Interviewer: This site on a bacterial TOBE domain protein mixes greasy side chains, charges of both signs and exposed backbone. How does a nanobody satisfy all of them at once? Here is what we start with.

Target: MISGSVTRQGIYADKKDICELYIDKDCSHYLPHEHGKKKIININIGTKTYEAGVHETKEGVVWISSVLYERNQKKVKARLVDALAAIGLRKGDPVKIKLNNDGIFSVVR

Starting nanobody: DVQLVESGGGLVQPGGSLRLSCAASESLSSSDILAWYRQGPGEQRELVAVIFSGGPTYYADSVKGRFTISRDNAKNMVYLLMSNLRPEDTAVYYCNRLSQRPWGQGTQVTVSS

Computed backbone of the complex, before any changes:
């Protein structure tokens, strides 16, 4: 079980928050991470599966990007804030991520 | 693109042991997460074992206590040591970075008397 939090980085033009998922330092080894290089995971949020970018700072802070791509069909661009809102998560909330038996991650409440 | 090539499969009797190897075409980062999957005839590919960054491991319940995943970063190798094999372990075994594509050819393991 991977722990983290929903963190606001700014505001979109429609006034919704620009959110990222920051991963607790003791959990970063459960995600692929490399400073200066975006790593890709597949993650379920609610009923949809997304490709998500995983980033790392020089200091070793790991986070998941505010921009997602729906994995099915044409890889439709999606906002993390909207995906999280669909399952009742918003800025400041703690988040848990699990690894499923098919090798795909899932956000859980 | 990193290519991962599986080898070491074969025919073994029930109760036997086998070590699978996975060679990467270029250096793996120590933070890469590596996994073995398997696929039986007409079945979907399933996760068998994972080795996370820093060494923690995960195993499917069906293989826990019998299989061991390991890695050798200096040689760009990932291994799956399979012990006490059963007929239901018969499958094509694949190695990959967790959640990544593309898949290699795999290596066939057949457990039969």
């Amino acid at each position: 079980m991977i722990s983290g939090s929903v963190t606001r980085q700014g505001i979109y033009a429609d006034k919704k928050d620009i959110c990222e998922l920051y991963i607790d330092k003791d959990c970063s080894h459960y995600l692929p991470h490399e400073h200066g290089k975006k790593k890709i995971i597949n993650i379920n949020i609610g009923t949809k599966t997304y490709e998500a970018g995983v980033h790392e700072t020089k200091e070793g802070v790991v986070w998941i990007s505010s921009v997602l791509y729906e994995r099915n069909q044409k890889k439709v661009k999606a906002r993390l804030v909207d995906a999280l809102a669909a399952i009742g998560l918003r800025k400041g909330d703690p988040v848990k991520i699990k690894l499923n038996n098919d090798g795909i991650f899932s956000v859980v409440r | 693109d990193v290519q991962l090539v599986e080898s070491g499969g074969g025919l073994v009797q029930p109760g036997g042991s086998l070590r699978l190897s996975c060679a990467a075409s270029e250096s793996l980062s120590s933070s890469d997460i590596l996994a073995w999957y398997r696929q039986g005839p007409g079945e979907q590919r399933e996760l068998v074992a994972v080795i996370f960054s820093g060494g923690p491991t995960y195993y499917a319940d069906s293989v826990k206590g019998r299989f061991t995943i390991s890695r050798d970063n200096a040689k760009n190798m990932v291994y799956l040591l399979m012990s006490n094999l059963r007929p239901e372990d018969t499958a094509v075994y694949y190695c990959n970075r967790l959640s990544q594509r593309p898949w290699g050819q795999g290596t066939q393991v057949t457990v039969s008397s």

Designer: It has to cover nonpolar surface while replacing the water it strips from polar groups. Every effect I describe comes from structure prediction, and real binding may differ. Numbering runs sequentially along each chain, with no antibody scheme.

Initially, the binder's CDR1 loop meets target residues Tyr30 to His33 and Lys39, while CDR2 lies against target His29, Tyr30 and Leu99. CDR3 reaches the target's strands around Ile40, Asn42 and Phe105, and the binder's framework Leu47 bonds to the backbone of target Asn101. Each mutant is compared with the working design, the best one so far.

Interviewer: What does p.Ser53Val do in CDR2?

Designer: It is predicted to be helpful, and becomes the working design. Binder Ser53 only rests against target His29. Valine touches both His29 and His33, and gains a backbone hydrogen bond with His29. Its branched, nonpolar side chain probably fits the histidine rings better. Meanwhile, binder Ser31 trades its bond to the backbone of target His33 for bonds to Glu34 and Lys39.

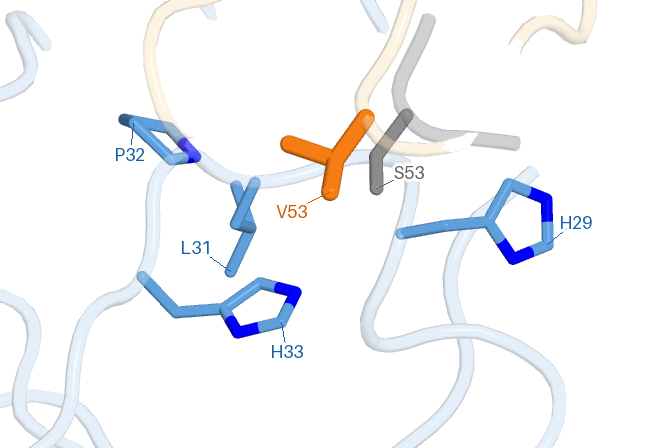
p.Ser53Val near target His29, Leu31, Pro32 and His33, with the old side chain gray, the new one orange and target residues blue. In every panel, a dashed line is a polar contact in that particular model; the description keeps to bonds found in a majority of the models.

Interviewer: And p.Ser29His/p.Val50Ile, in CDR1 and CDR2?

Designer: Predicted affinity is lower, so neither stays. Binder His29 keeps serine's hydrogen bond to target Glu34 and adds some packing there, while Ile50, like valine, only grazes target Leu99. However, binder Val53 loses its backbone bond to target His29. The extra bulk may shift CDR2, though I cannot say which substitution is responsible.

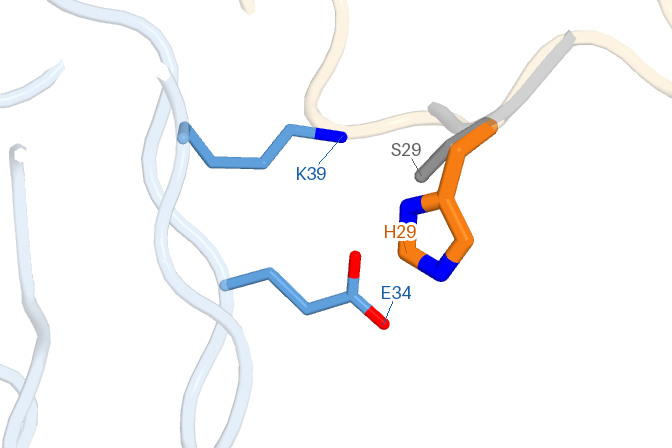
p.Ser29His beside target Glu34 and Lys39.

Interviewer: How does p.Gln100Leu fare in CDR3?

Designer: By the model, this mutant is far more likely to bind, and it is carried forward. Binder Gln100 hydrogen-bonds to the backbone of target Ile40, whereas leucine packs against that residue. Binder Ser99 also gains contact with target Phe105, although binder Leu47 and Phe52 lose some packing. I infer that covering a greasy isoleucine is worth more than a hydrogen bond that water can also supply.

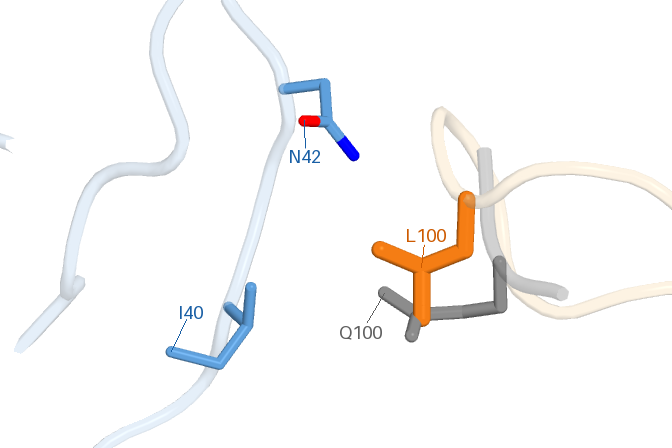
p.Gln100Leu with target Ile40 and Asn42.

Interviewer: What about p.Ser31Glu/p.Phe52Tyr?

Designer: That pair is predicted to bind worse and is dropped. Binder Glu31 gives up serine's hydrogen bonds to target Glu34 and Lys39 and simply lies against Glu34, where like charges may repel. Binder Tyr52 touches target Tyr30 as phenylalanine does, but neighboring Val53 loses its hold on both target histidines. Either substitution could contribute.

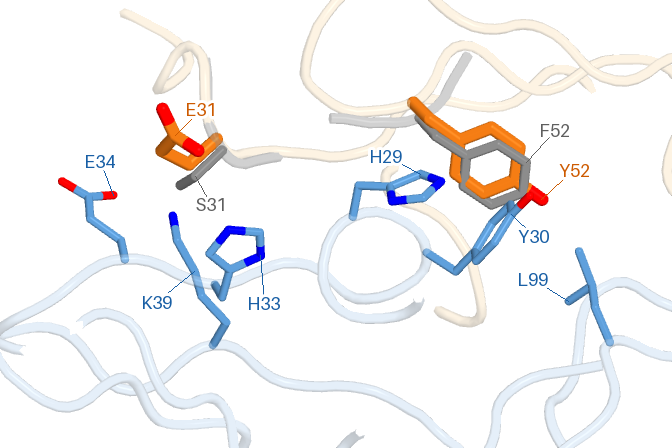
p.Ser31Glu/p.Phe52Tyr among target His29, Tyr30, His33, Glu34, Lys39 and Leu99.

Interviewer: What happens with p.Ser31Arg/p.Tyr58Arg?

Designer: The mutant is superior by the score, and both arginines join the working design. In place of serine's bonds, binder Arg31 bonds to the backbone of target His33, lies along His33 and Glu34, and forms a salt bridge with Glu56. A long, positive side chain plausibly suits those acidic neighbors. Binder position 58 just moves from brushing target Asn101 to brushing Leu99, and binder Phe52 regains contact with target Leu99. Arg31 offers the clearer explanation, but this pair does not isolate it.

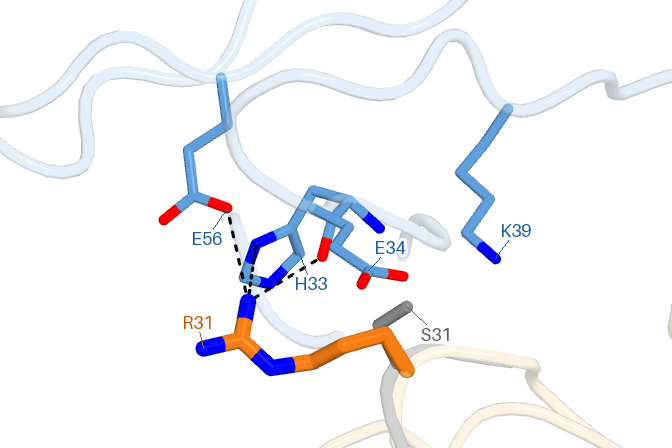
p.Ser31Arg with target His33, Glu34, Lys39 and Glu56.

Interviewer: Take p.Ile33Met/p.Leu98Tyr, in CDR1 and CDR3.

Designer: It is predicted to be very harmful and is discarded. In the working design, binder Ile33 sits against target Tyr30, Leu31 and Pro32, and binder Leu98 against target Leu99, Gly103 and Phe105. The model cannot place the mutant reliably, so there are no new contacts to read. A longer methionine or a bulkier tyrosine might crowd these mostly nonpolar patches.

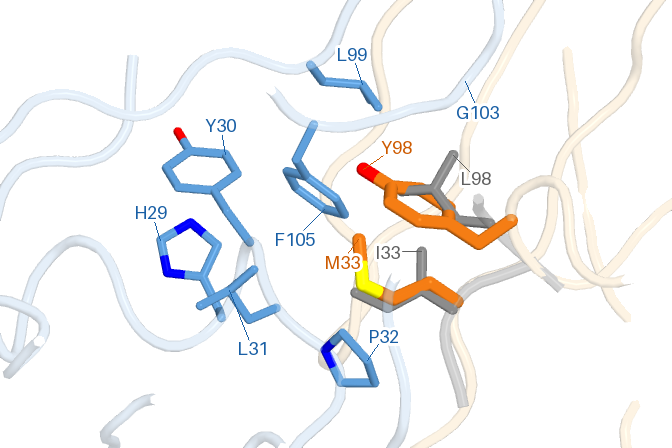
p.Ile33Met/p.Leu98Tyr with target Tyr30, Leu31, Pro32, Leu99, Gly103 and Phe105.

Interviewer: How about p.Arg31Thr/p.Ser99Asn?

Designer: The model rates it less likely to bind, and the working design stands. Binder Thr31 hydrogen-bonds to target Glu34 but loses the Glu56 salt bridge and the His33 backbone bond. Binder Ser99 bonds to target Asn42 and Gly103 and touches Ile104 and Phe105. Asparagine keeps a bond to Asn42, leaves Phe105, and bonds to Arg71 and the backbone of Asp102. Since position 99 exchanges partners, losing the arginine may be the greater cost.

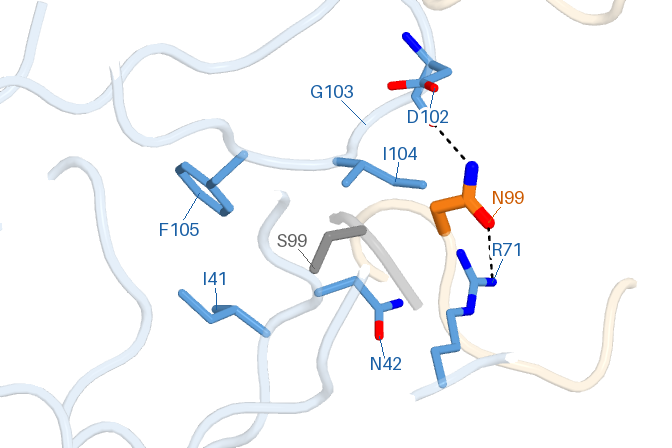
p.Ser99Asn among target Asn42, Arg71, Asp102, Gly103, Ile104 and Phe105.

Interviewer: What does p.Asp32Asn do in CDR1?

Designer: It lowers predicted affinity, so aspartate stays. Binder Asp32 forms a salt bridge with target Lys39, which asparagine hardly reaches. The two side chains are nearly the same size, so this single substitution points to the negative charge as what matters.

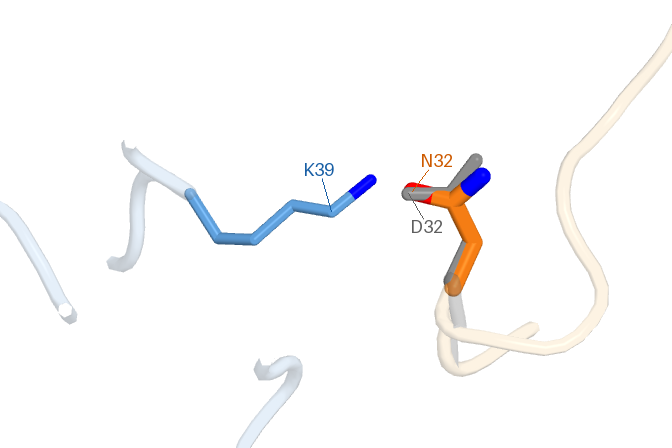
p.Asp32Asn beside target Lys39.

Interviewer: And p.Ile33Asp/p.Phe52Gly/p.Arg58Gln/p.Ser99Thr, across all three loops?

Designer: This one is far inferior by the score, and none of it is kept. No dependable binding arrangement emerges. Binder Asp33 would put a charge against target Leu31 and Pro32, and Gly52 removes the ring that covers target Tyr30 and Leu99. Thr99 adds a branch amid the bonds to target Asn42 and Gly103, while Gln58 alters a marginal contact. The individual costs cannot be separated.

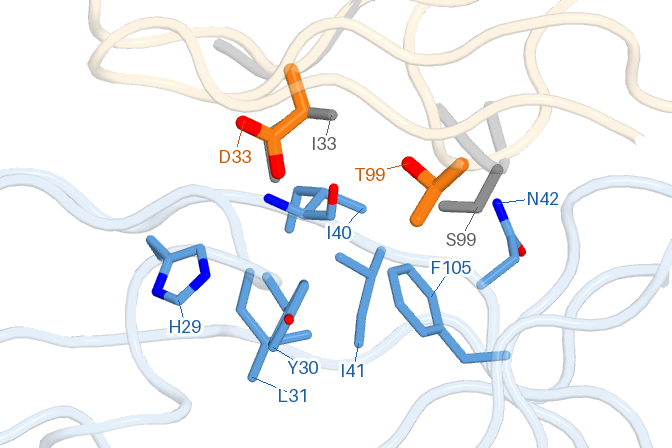
p.Ser99Thr and p.Ile33Asp, laid onto the working design's pose, near target Tyr30, Leu31, Ile40, Asn42 and Phe105.

Interviewer: What about p.Ser99Pro alone?

Designer: It is predicted to bind much worse, and serine remains. The model finds no trustworthy placement for it. Binder Ser99 uses its backbone to bond with target Asn42 and Gly103. Proline lacks both the backbone NH and the hydroxyl, and restricts the loop's shape, any of which could break that network.

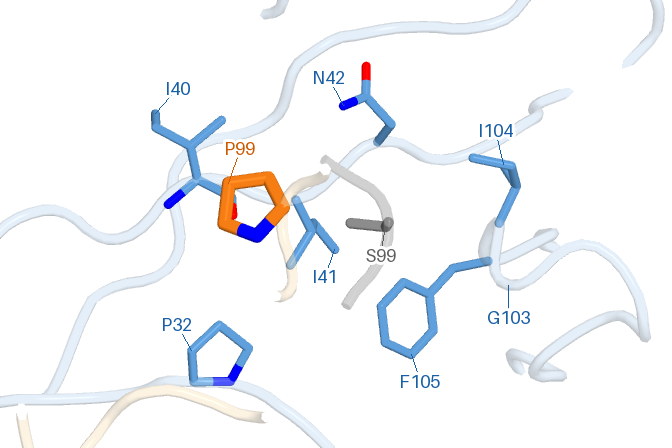
p.Ser99Pro, laid onto the working design's pose, with target Asn42, Gly103, Ile104 and Phe105.

Interviewer: How does p.Leu28Ile/p.Ile33Val/p.Pro56Val/p.Ser99Asn come out?

Designer: Predicted affinity is higher, and all four enter the working design. Binder position 28 has no lasting target contact either way. The smaller Val33 keeps target Leu31 and Pro32 but releases Tyr30, and Val56 settles against target His29, which proline only skims. Asn99 again exchanges target Gly103 and Phe105 for Arg71 and Asp102, as suits an amide that both donates and accepts hydrogen bonds.

Binder Arg31 also adds a backbone bond with target His33, and binder Leu47 shifts from target Leu99 and Gly103 to Asn101. The credit belongs to the set, but Asn99 can evidently be part of a favorable combination.

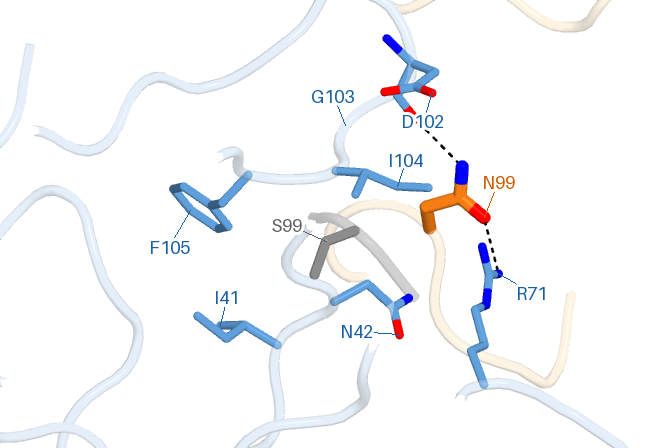
p.Ser99Asn with target Ile41, Asn42, Arg71, Asp102, Gly103, Ile104 and Phe105.

Interviewer: What is the effect of p.Arg58Lys?

Designer: It is predicted to be harmless, with no real gain, so arginine stays. Binder Arg58 brushes target Tyr30, and lysine brushes target Leu99. This peripheral position seems to accept either positive side chain.

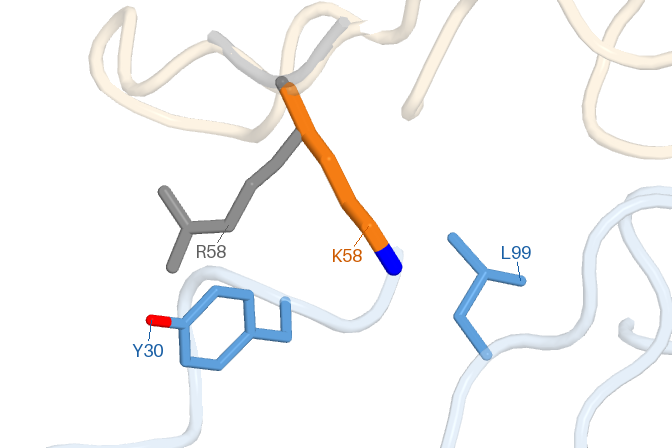
p.Arg58Lys near target Tyr30 and Leu99.

Interviewer: And p.Arg31Asn/p.Leu100Gln?

Designer: The pair is less likely to bind, by the model, and is set aside. Binder Asn31 retains the backbone bond with target His33 and still touches His33 and Glu34, but loses the other bonds to His33 and the Glu56 salt bridge. Binder Gln100 goes back to hydrogen bonding with target Ile40 instead of packing, undoing an earlier gain. Both losses may count.

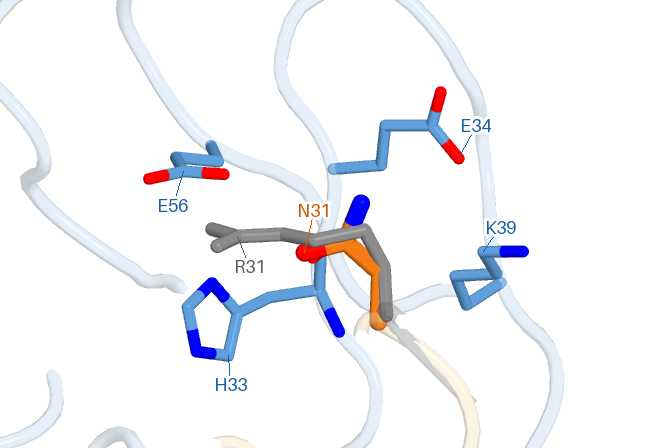
p.Arg31Asn with target His33, Glu34, Lys39 and Glu56.

Interviewer: What does p.Asn99Arg do?

Designer: Predicted affinity falls sharply, and asparagine is retained. Binder Asn99 fits among target Asn42, Arg71, Asp102 and Ile104, whereas the arginine mutant has no convincing docked position. Arginine is probably too long for this space, and it would bring positive charge near target Arg71.

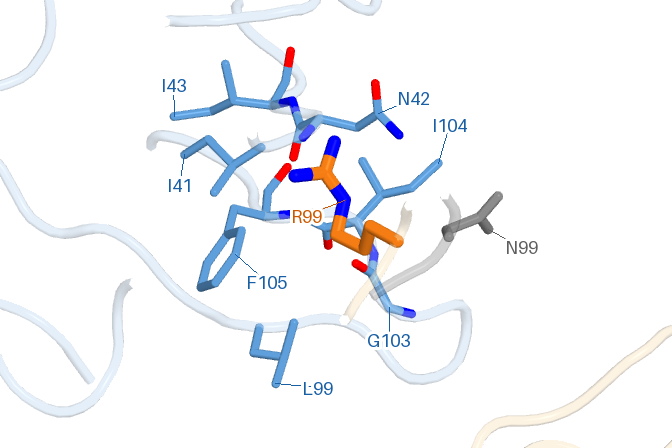
p.Asn99Arg, laid onto the working design's pose, near target Ile41, Asn42, Ile43, Ile104 and Phe105.

Interviewer: How about p.Arg31Gln/p.Asn99Thr?

Designer: By the score it is greatly inferior, so the working design is unchanged. Binder Gln31 stays against target His33 and Glu34 but has no salt bridge to Glu56. Binder Thr99 loses asparagine's whole hydrogen-bond network and only grazes target Ile40 and Asn42. New framework contacts with target Gly103 and Leu99 apparently cannot offset weakening two loops together.

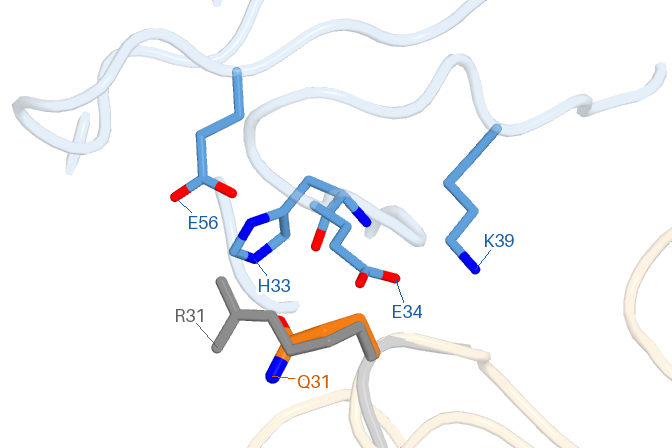
p.Arg31Gln beside target His33, Glu34, Lys39 and Glu56.

Interviewer: What happens with p.Asp32Glu/p.Arg58Tyr?

Designer: The model predicts much worse binding, and both are rejected. Binder Glu32 keeps aspartate's packing and salt bridge with target Lys39, and position 58 swaps a faint touch on target Tyr30 for one on Asn101. These contacts do not explain the drop.

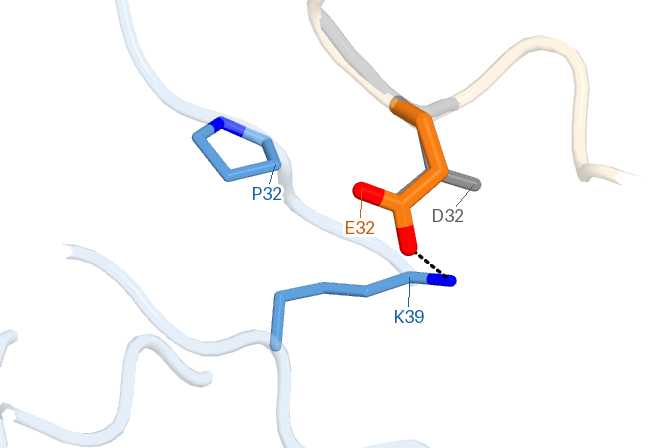
p.Asp32Glu with target Pro32 and Lys39.

Interviewer: And p.Arg31Tyr by itself?

Designer: That substitution is predicted to be strongly harmful, so arginine stays. Binder Tyr31 keeps the backbone bond with target His33 and the contact with Glu34. It loses the packing and other bonds to His33, along with the Glu56 salt bridge. With nothing else changed, this suggests that bulk alone cannot replace arginine's charge and flexible reach.

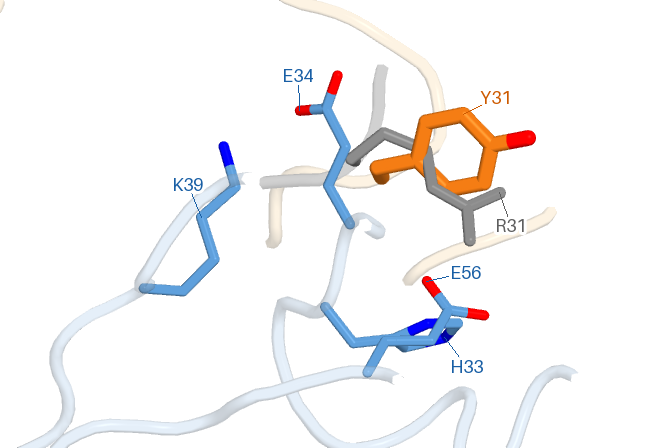
p.Arg31Tyr among target His33, Glu34, Lys39 and Glu56.

Interviewer: How does p.Arg31Asn/p.Val56Pro/p.Arg58Phe/p.Leu100Gln fare?

Designer: It is much less likely to bind, by the model, and is not kept. Binder Asn31 loses target Glu56 and Glu34, and Gln100 again trades packing on target Ile40 for a hydrogen bond. Pro56 still touches target His29, and Phe58 only skims target Asn101. Binder Asn99 slips from target Arg71 toward Ile41 and Asn42, and binder Leu98 leaves target Leu99. The damage appears to be spread across the interface.

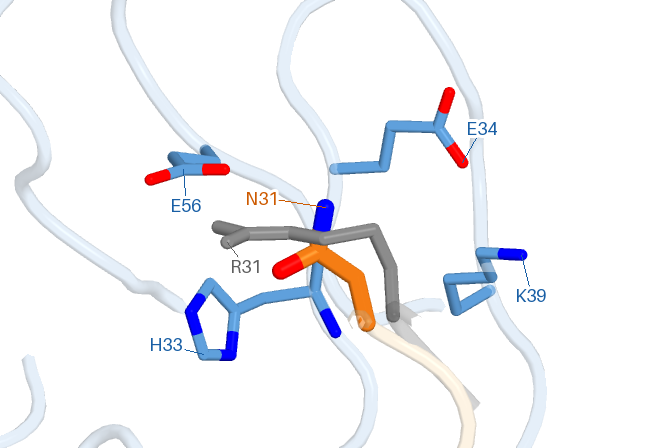
p.Arg31Asn near target His33, Glu34, Lys39 and Glu56.

Interviewer: What about p.Val53His/p.Leu100Phe?

Designer: Predicted affinity is far lower, and neither is adopted. Binder His53 still touches target His29 and His33 but loses valine's backbone bond, and binder Arg31 loses part of its grip on target His33. Phe100 extends leucine's contact from target Ile40 to Ile41. The larger rings may displace neighboring interactions, though either could be the cause.

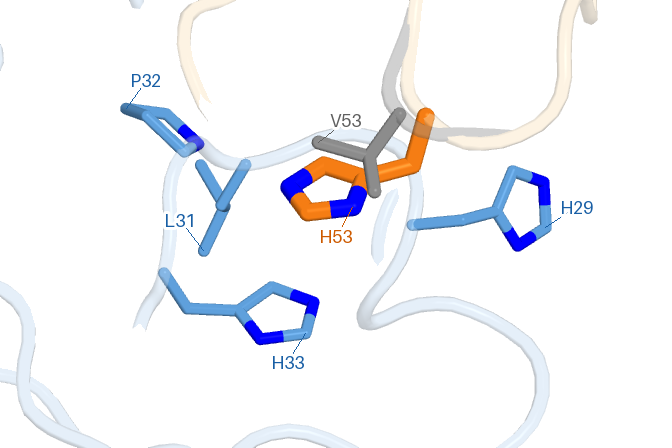
p.Val53His with target His29, Leu31, Pro32 and His33.

Interviewer: Which design is best overall?

Designer: The working design carrying p.Leu28Ile/p.Ser31Arg/p.Ile33Val/p.Ser53Val/p.Pro56Val/p.Tyr58Arg/p.Ser99Asn/p.Gln100Leu. It is predicted to bind far better than the start, and the model is confident of its interface.

Final nanobody: DVQLVESGGGLVQPGGSLRLSCAASESISSRDVLAWYRQGPGEQRELVAVIFVGGVTRYADSVKGRFTISRDNAKNMVYLLMSNLRPEDTAVYYCNRLNLRPWGQGTQVTVSS

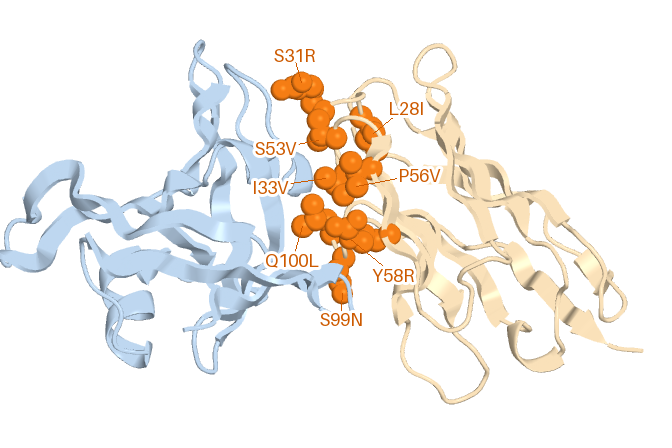
The whole final complex, with the target pale blue, the binder pale orange and side chains that differ from the start as orange spheres.

Interviewer: So what does this target want from a binder?

Designer: The predictions favor complementary charges in CDR1, with binder Arg31 reaching target Glu56 and binder Asp32 paired with target Lys39. They favor modest nonpolar side chains at binder positions 53 and 100, valine against the target's histidines and leucine against target Ile40. Binder Val33, Phe52, Val56 and Leu98 supply further packing, though none is tested alone. At binder position 99, they favor serine or asparagine, small polar residues that bond with target Asn42 and its surroundings.

They disfavor neutralizing binder position 32, putting tyrosine at 31, and placing proline or arginine at 99. Mutants that enlarge the packing residues also fare poorly, although only combinations test that. In these models, extra contact is of little use when it comes with the loss of a salt bridge or backbone hydrogen bond nearby, unless the new packing fits as well as leucine does against target Ile40.